# Editing a minibinder against Xenopus serine/threonine-protein kinase N2-like

Target sequence, possibly one domain of the protein: MDQPTAFAGVLREQRILLLAKKENCHFLTRLFASFSTEHYICLAMEFVEGGDLASHLVRNGMSQERTRFYSACIVLGLQFLHDRNITHRDLKLENVLLDRDGYAKITDFGISKEGMSFTDRSQTQCGTLPYMAPEMFTQYPYTRSVDWWGLGVCIYLMRLSQVSALQ

Starting binder, 76 residues: QSILKIEVFFDNGERVVLKSYAKEGFIDEIIEGLKKLADEYDSNLKAIFEYEEDGKIKKEEKKIPSKKKKKKKKKK

The binder's second strand pairs with a strand of the kinase through backbone hydrogen bonds to target Leu43 and Met45. Its first helix lies across the target's surface from Phe32 to Tyr40, while binder Lys19 and Tyr21 reach Glu13 on a target helix. All structures and changes in binding here are computed predictions, unconfirmed by measurement.

Edited residues always belong to the binder. Each variant is built on, and compared with, the best design so far.

## V16L, K19Q, G33M, L37W

Val16 rests against target Phe32, Ala44 and Met45. Lys19 forms salt bridges with target Glu13 and Asp108 and a backbone hydrogen bond with Leu43. Gly33 and Leu37 graze target Phe35.

The predicted effect is negative, and the variant cannot be placed reliably on the target. Neutral glutamine cannot form salt bridges, which may contribute, but so may the three larger side chains.

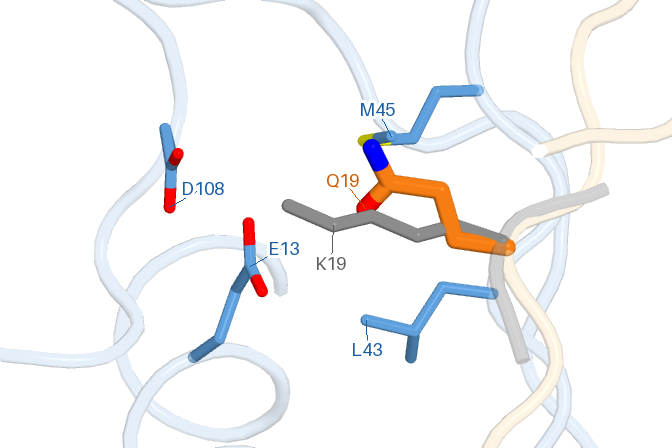
K19Q beside target Glu13, Leu43 and Asp108, with the old side chain gray, the new one orange and target residues blue. In every panel, a dashed line is a polar contact in that particular model; the description keeps to bonds found in a majority of the models.

## V17G, E29D, L37F

Val17 pairs with the backbone of target Met45 and touches Phe47. Glu29 contacts target Thr37 and His39, near the like-charged Glu38. Leu37 only brushes target Ala33 and Phe35.

The predicted effect is about neutral, so the starting design stays. Gly17 keeps the backbone bond but loses target Phe47, Asp29 shifts to target Tyr40, and Phe37 covers target Phe32, Ala33 and Ala44. Gains and losses may cancel.

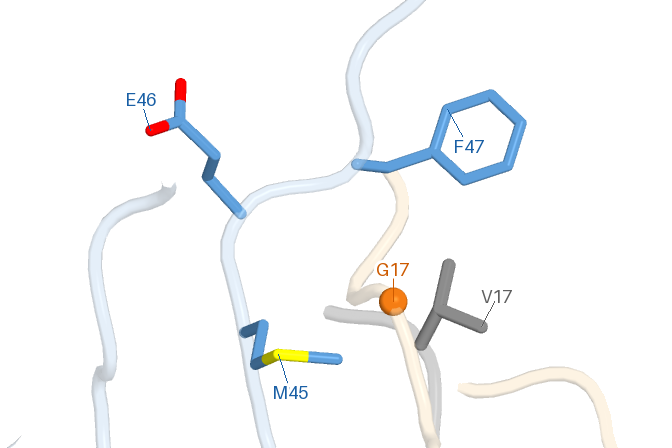
V17G beside target Met45, Glu46 and Phe47.

## E7I, F10W, R15G

Glu7 grazes target Phe47, Arg15 lies against the same ring, and Phe10 meets target Phe32.

Together the edits have a negative predicted effect, and no dependable binding arrangement emerges. Glycine may loosen the pairing strand, or tryptophan may be too large for its site.

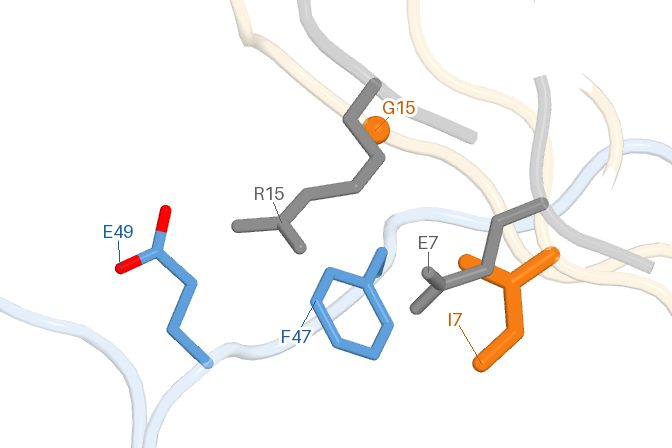
R15G and E7I near target Phe47 and Glu49.

## E14Y, Y21I, G33Y

Glu14 touches target Phe32, and Gly33 sits near target Phe35. Tyr21 contacts target Val10 and Leu43 and hydrogen bonds to Glu13.

The predicted effect is strongly negative, with the binder's placement uncertain. Isoleucine lacks the hydroxyl needed for that hydrogen bond, and a ring at position 33 could crowd the helix contact.

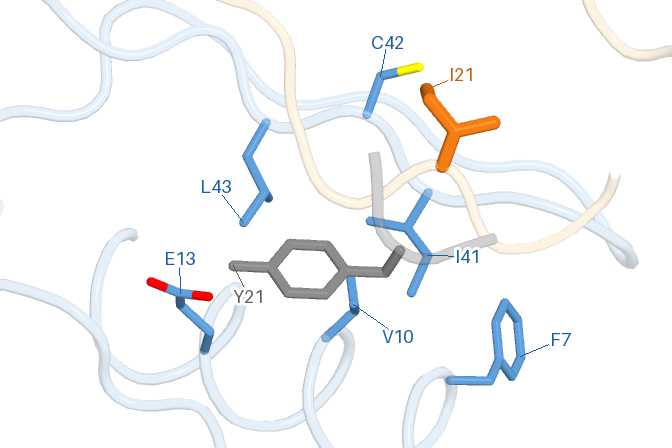
Y21I among target Phe7, Val10, Glu13 and Leu43.

## F10Y, S20R, F26W

Phe10 leans on target Phe32, Ser20 skims target Tyr40 and Ile41, and Phe26 touches target His39.

This set is negative in predicted effect and gives no trustworthy complex. All three side chains grow, so crowding is possible, though there are no contacts to check.

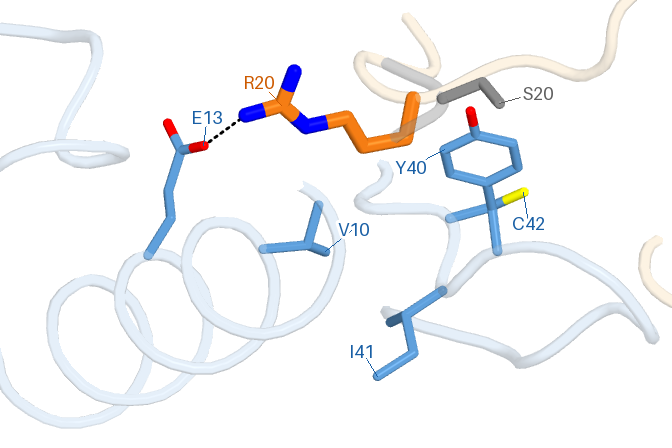
S20R near target Tyr40, Ile41 and Cys42.

## E14V, V17M, E24N

Glu14 contacts target Phe32, Val17 contacts target Met45 and Phe47, and Glu24 just reaches target Tyr40.

The predicted effect comes out negative. Val14 and Met17 keep the old partners, while Asn24 has no lasting contact. Binder Leu18 gains target Cys42, and binder Tyr21 loses target Leu43. These small shifts do not explain the result.

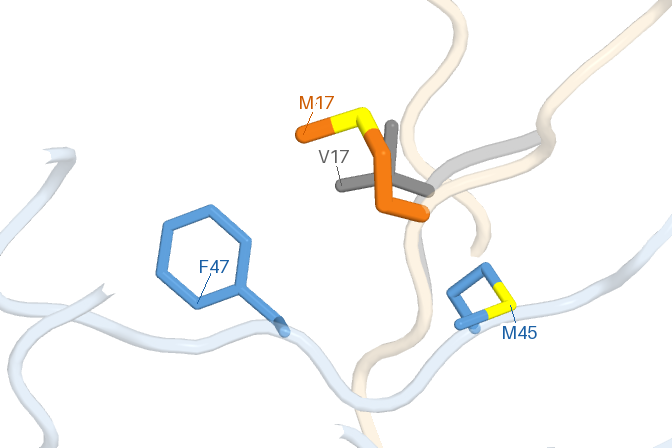
V17M beside target Met45 and Phe47.

## K23T, E24G, L37F, Y41Q

Lys23 has no stable partner, Glu24 grazes target Tyr40, and Leu37 grazes target Ala33 and Phe35. Tyr41 lies on target Phe32 and Ala33, hydrogen bonding to the Phe32 backbone.

The predicted effect is positive, and all four edits are carried forward. Thr23 touches target Phe7 and pairs with the backbone of His39. Phe37 settles on target Ala33 and Phe35, Gly24 makes only light contact, and Gln41 gives up the tyrosine's interactions. Binder Glu29 gains hydrogen bonds to target Thr37 and the backbones of Glu38 and His39. Longer backbone pairing and a better filled hydrophobic patch may both help.

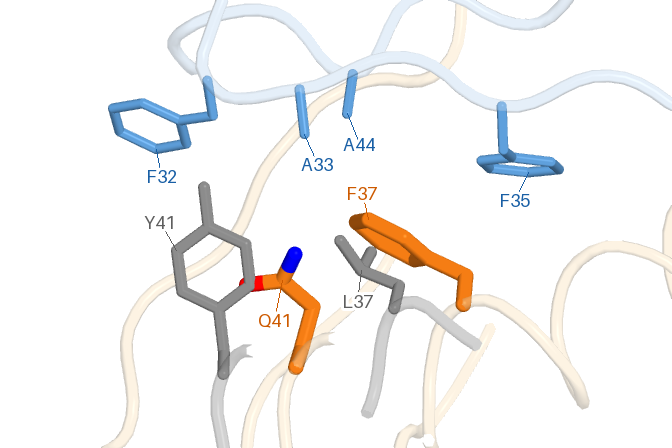
L37F and Y41Q by target Phe32, Ala33, Phe35 and Ala44.

## E7K, G24W, E29Q, G33M

Glu29 holds the target's Thr37 to His39 loop through hydrogen bonds. The other contacts are faint: Glu7 with target Phe47, Gly24 with target His39 and Tyr40, and Gly33 with target Phe35 and Thr37.

Here the predicted effect is strongly negative, and the binder shifts. Met33 meets target Phe35 and Cys42 and Lys7 meets target Phe47, but Trp24 finds no partner and Gln29 loses the loop bonds. The added packing probably cannot make up for that lost network.

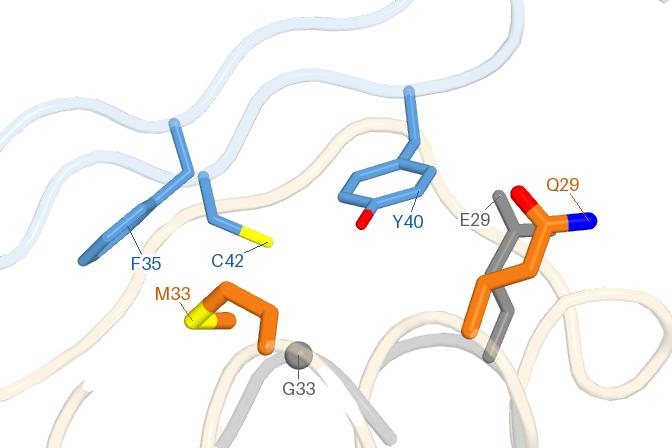
E29Q and G33M by target Phe35, Tyr40 and Cys42, with the old binder laid onto the new pose.

## E7D, E29N, F37W

Glu7 skims target Phe47, Glu29 bonds to the target loop, and Phe37 covers target Ala33 and Phe35.

A negative predicted effect follows. Trp37 adds target Ala44, but Asp7 loses contact and Asn29 holds only target Tyr40. Binder Tyr21 also lets go of target Glu13 and Leu43. Shorter and uncharged, asparagine may be unable to maintain the loop bonds.

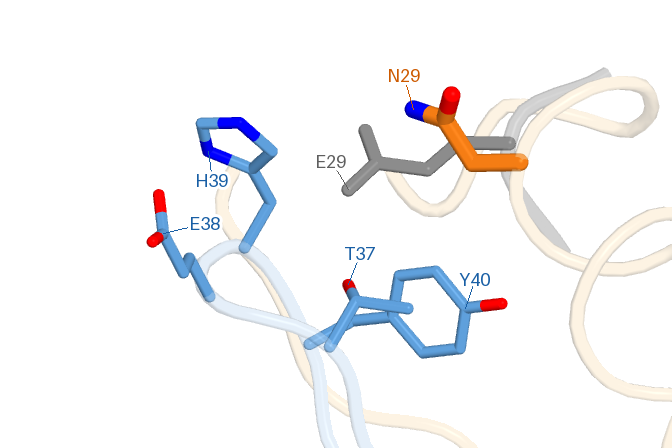
E29N beside target Thr37, Glu38, His39 and Tyr40.

## R15E, V17L, E29R, L34N

Arg15 and Val17 both touch target Phe47, Glu29 bonds to the target loop, and Leu34 rests on target Phe35.

The predicted effect is strongly negative, and the binding geometry is unresolved. Arginine cannot accept hydrogen bonds as glutamate does, and polar asparagine is likely a poor match for an aromatic surface.

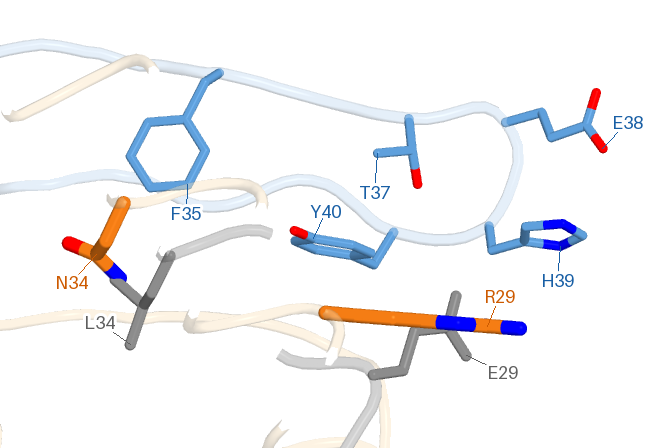
E29R and L34N near target Phe35 and Thr37 through Tyr40.

## A22S, I30M, E40Q

Ala22 and Ile30 both lie against target Tyr40. Binder Glu40 has no consistent contact.

The combination has a positive predicted effect and becomes the best design so far. Ser22 stays on target Tyr40, Met30 reaches target Cys42, and Gln40 brushes target Ser34. Binder Phe37 gains target Ala44. Flexible, unbranched methionine may fit the target strand better than isoleucine, although its contribution is not isolated.

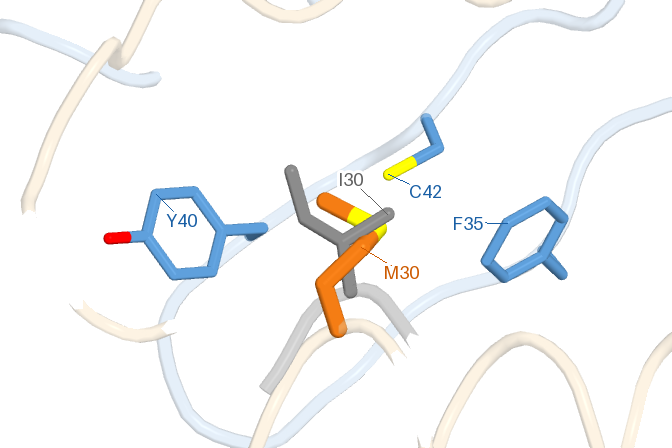
I30M among target Phe35, Tyr40 and Cys42.

## V17Y, L18V, E29Y

Val17 contacts target Met45 and Phe47, Leu18 sits on target Phe35 and Ala44, and Glu29 bonds to the target loop.

For this variant the predicted effect is negative. Tyr17 adds packing against target Met45, and Val18 keeps leucine's partners. Tyr29 touches target His39 and Tyr40 without the hydrogen bonds, which is a plausible cost.

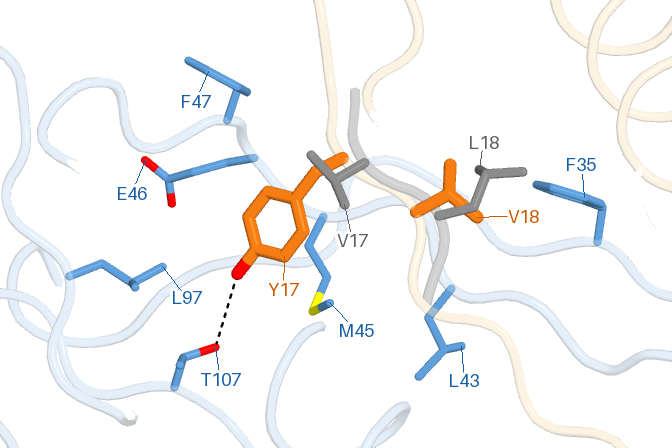
V17Y and L18V near target Phe35, Leu43, Met45 and Phe47.

## E7H, F10M, F37M

Glu7 grazes target Phe47, Phe10 meets target Phe32, and Phe37 spans target Phe32, Ala33, Phe35 and Ala44.

The effect is predicted to be strongly negative. His7 gains contact with target Phe47, but Met10 hardly reaches target Phe32 and Met37 loses it. This suggests that aromatic rings cover the patch better than slender chains.

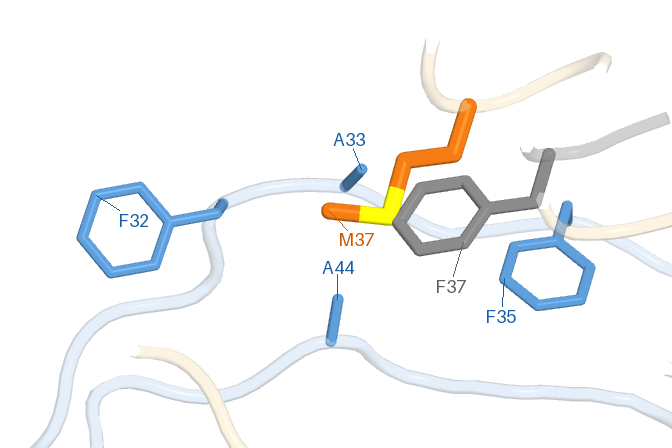
F37M by target Phe32, Ala33, Phe35 and Ala44.

## V8I, S20I, F26N

Val8 makes no lasting target contact. Ser20 lightly touches target Ile41 and Cys42, and Phe26 skims target Tyr40.

The predicted effect is positive, so all three edits are kept. Ile20 nestles against target Tyr40 and Cys42, Asn26 makes a backbone hydrogen bond to that tyrosine, and Ile8 stays off the interface. Isoleucine favors strands and adds nonpolar surface, which may explain part of the gain.

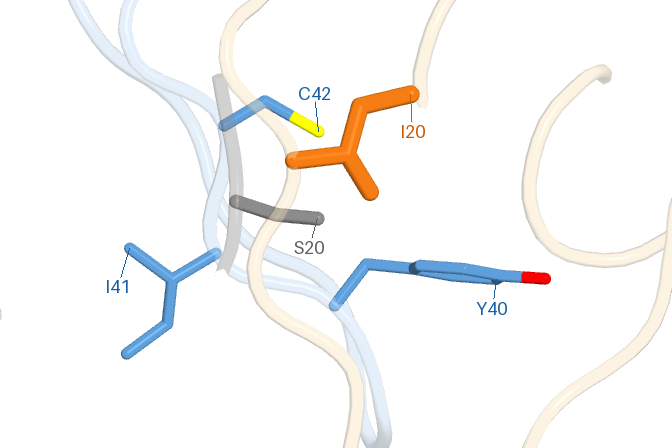
S20I beside target Tyr40, Ile41 and Cys42.

## V17T, M30L, G33I

Val17 contacts target Met45 and Phe47, Met30 lies on target Tyr40 and Cys42, and Gly33 grazes target Phe35 and Thr37.

These edits give a strongly negative predicted effect. Thr17 loses target Phe47 and Leu30 loses target Cys42. Ile33 presses on target Phe35, Thr37 and Tyr40, while binder Leu34 comes off target Phe35. A side chain at position 33 may prop the helix away from its partners.

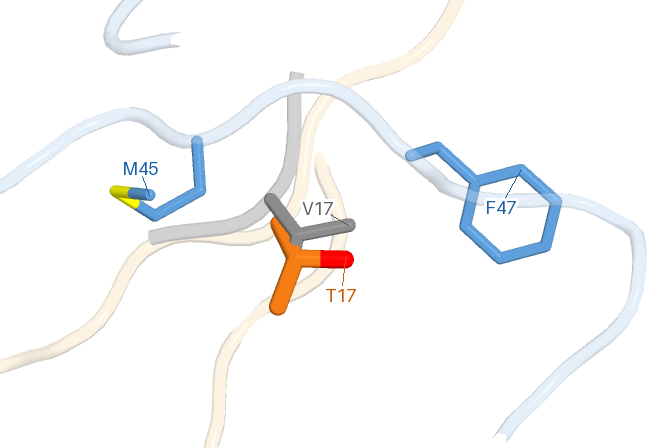
V17T beside target Met45 and Phe47.

## R15K, K19P, G25N

Arg15 touches target Phe47, and Gly25 brushes target His39 and Tyr40. Lys19 bridges to target Glu13 and Asp108 and pairs with the Leu43 backbone.

The predicted effect is negative. Lys15 and Asn25 change little, but Pro19 only touches target Met45. Proline has neither a charge nor a backbone NH, so the lost salt bridges and strand bond are likely causes.

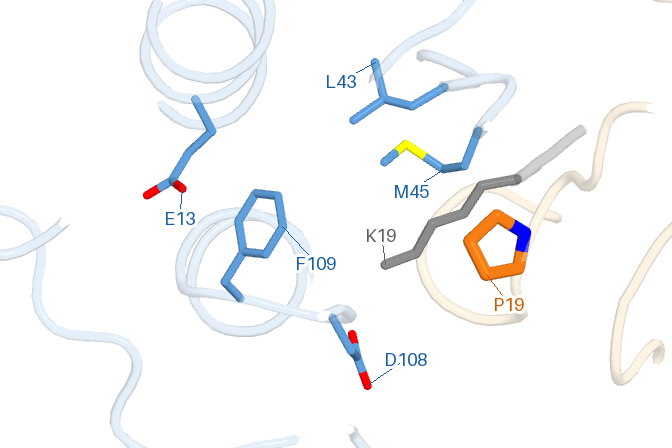
K19P among target Glu13, Leu43, Met45 and Asp108.

## E7R, S22I, L34Q, Q40F

Ser22 rests on target Tyr40 and Leu34 on target Phe35. Glu7 and Gln40 just reach target Phe47 and Ser34, respectively.

The variant's predicted effect is strongly negative, and its position on the target is unreliable. As with L34N, a polar residue facing target Phe35 may be costly, but the other edits could also be responsible.

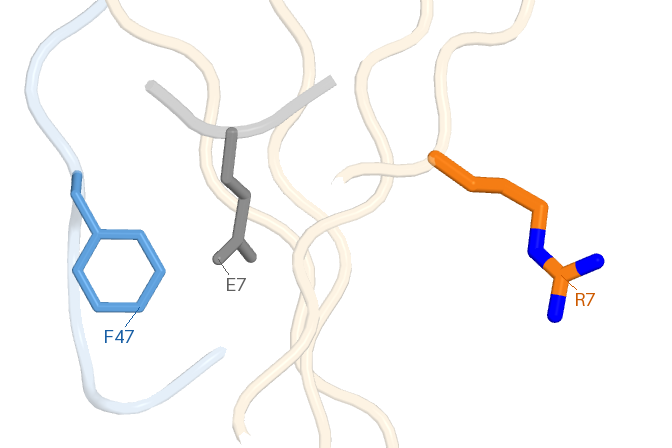
E7R near target Phe47, with the variant laid onto the earlier design's pose.

## R15L, V17Y, G24A

Arg15 and Val17 lie against target Phe47, Val17 also pairs with target Met45, and Gly24 skims target His39 and Tyr40.

The predicted effect is negative. Leu15 keeps target Phe47, Tyr17 spreads over target Met45, Glu46 and Phe47, and Ala24 grazes target His39. The contacts offer no clear explanation.

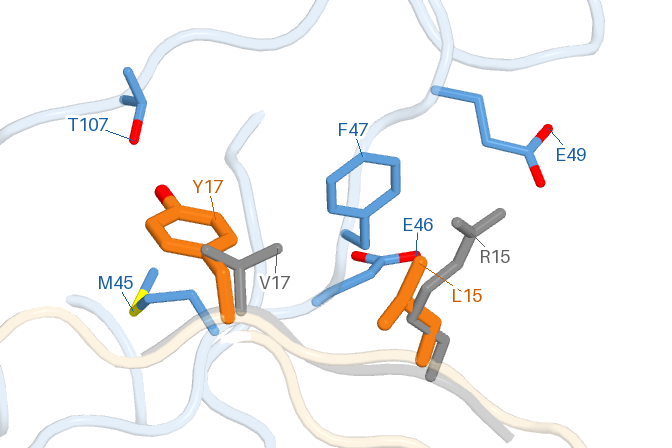
V17Y and R15L near target Met45, Glu46, Phe47 and Glu49.

## The best design overall

The best design comes from the V8I, S20I, F26N variant and also carries A22S, K23T, E24G, I30M, L37F, E40Q and Y41Q. Relative to the start, the predicted effect is strongly positive, and the interface is modelled with confidence.

Final binder: QSILKIEIFFDNGERVVLKIYSTGGNIDEMIEGLKKFADQQDSNLKAIFEYEEDGKIKKEEKKIPSKKKKKKKKKK

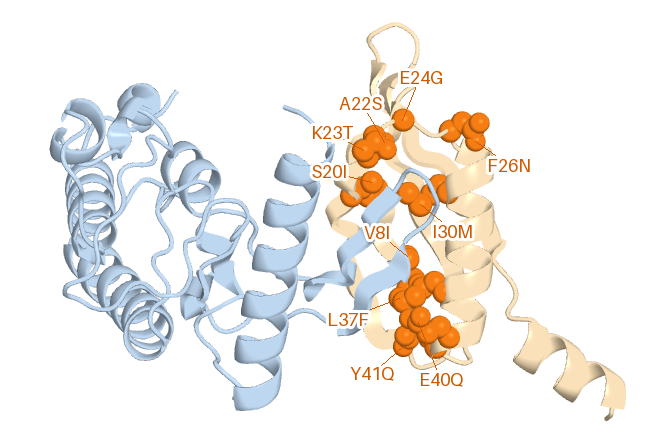
The final complex, with the target pale blue, the binder pale orange and side chains that differ from the start as orange spheres.

## What this target wants from a binder

The predictions favor a binder strand that pairs along the target's backbone, with binder positions 17, 19, 21 and 23 bonded to target Met45, Leu43, Ile41 and His39. Because edits come in groups, the side chain preferences are inferences. On the polar side, they point to binder Lys19 for target Glu13 and Asp108, binder Tyr21 for target Glu13, and binder Glu29 as a hydrogen bond acceptor for the target's Thr37 to His39 loop.

Around these anchors, the predictions favor closely fitted nonpolar groups. Binder Phe10 and Phe37 supply rings for target Phe32, Ala33 and Phe35, supported by binder Val16, Leu18 and Leu34. Binder Ile20 and Met30 cover target Tyr40 and Cys42.

In the binder, the predictions disfavor bulk in place of Gly33, polar replacements for Leu34, methionine in place of both interface phenylalanines, and the loss of Lys19 or of the Glu29 loop bonds. No variant with a larger residue at position 17 comes out ahead, even where it touches more of the target.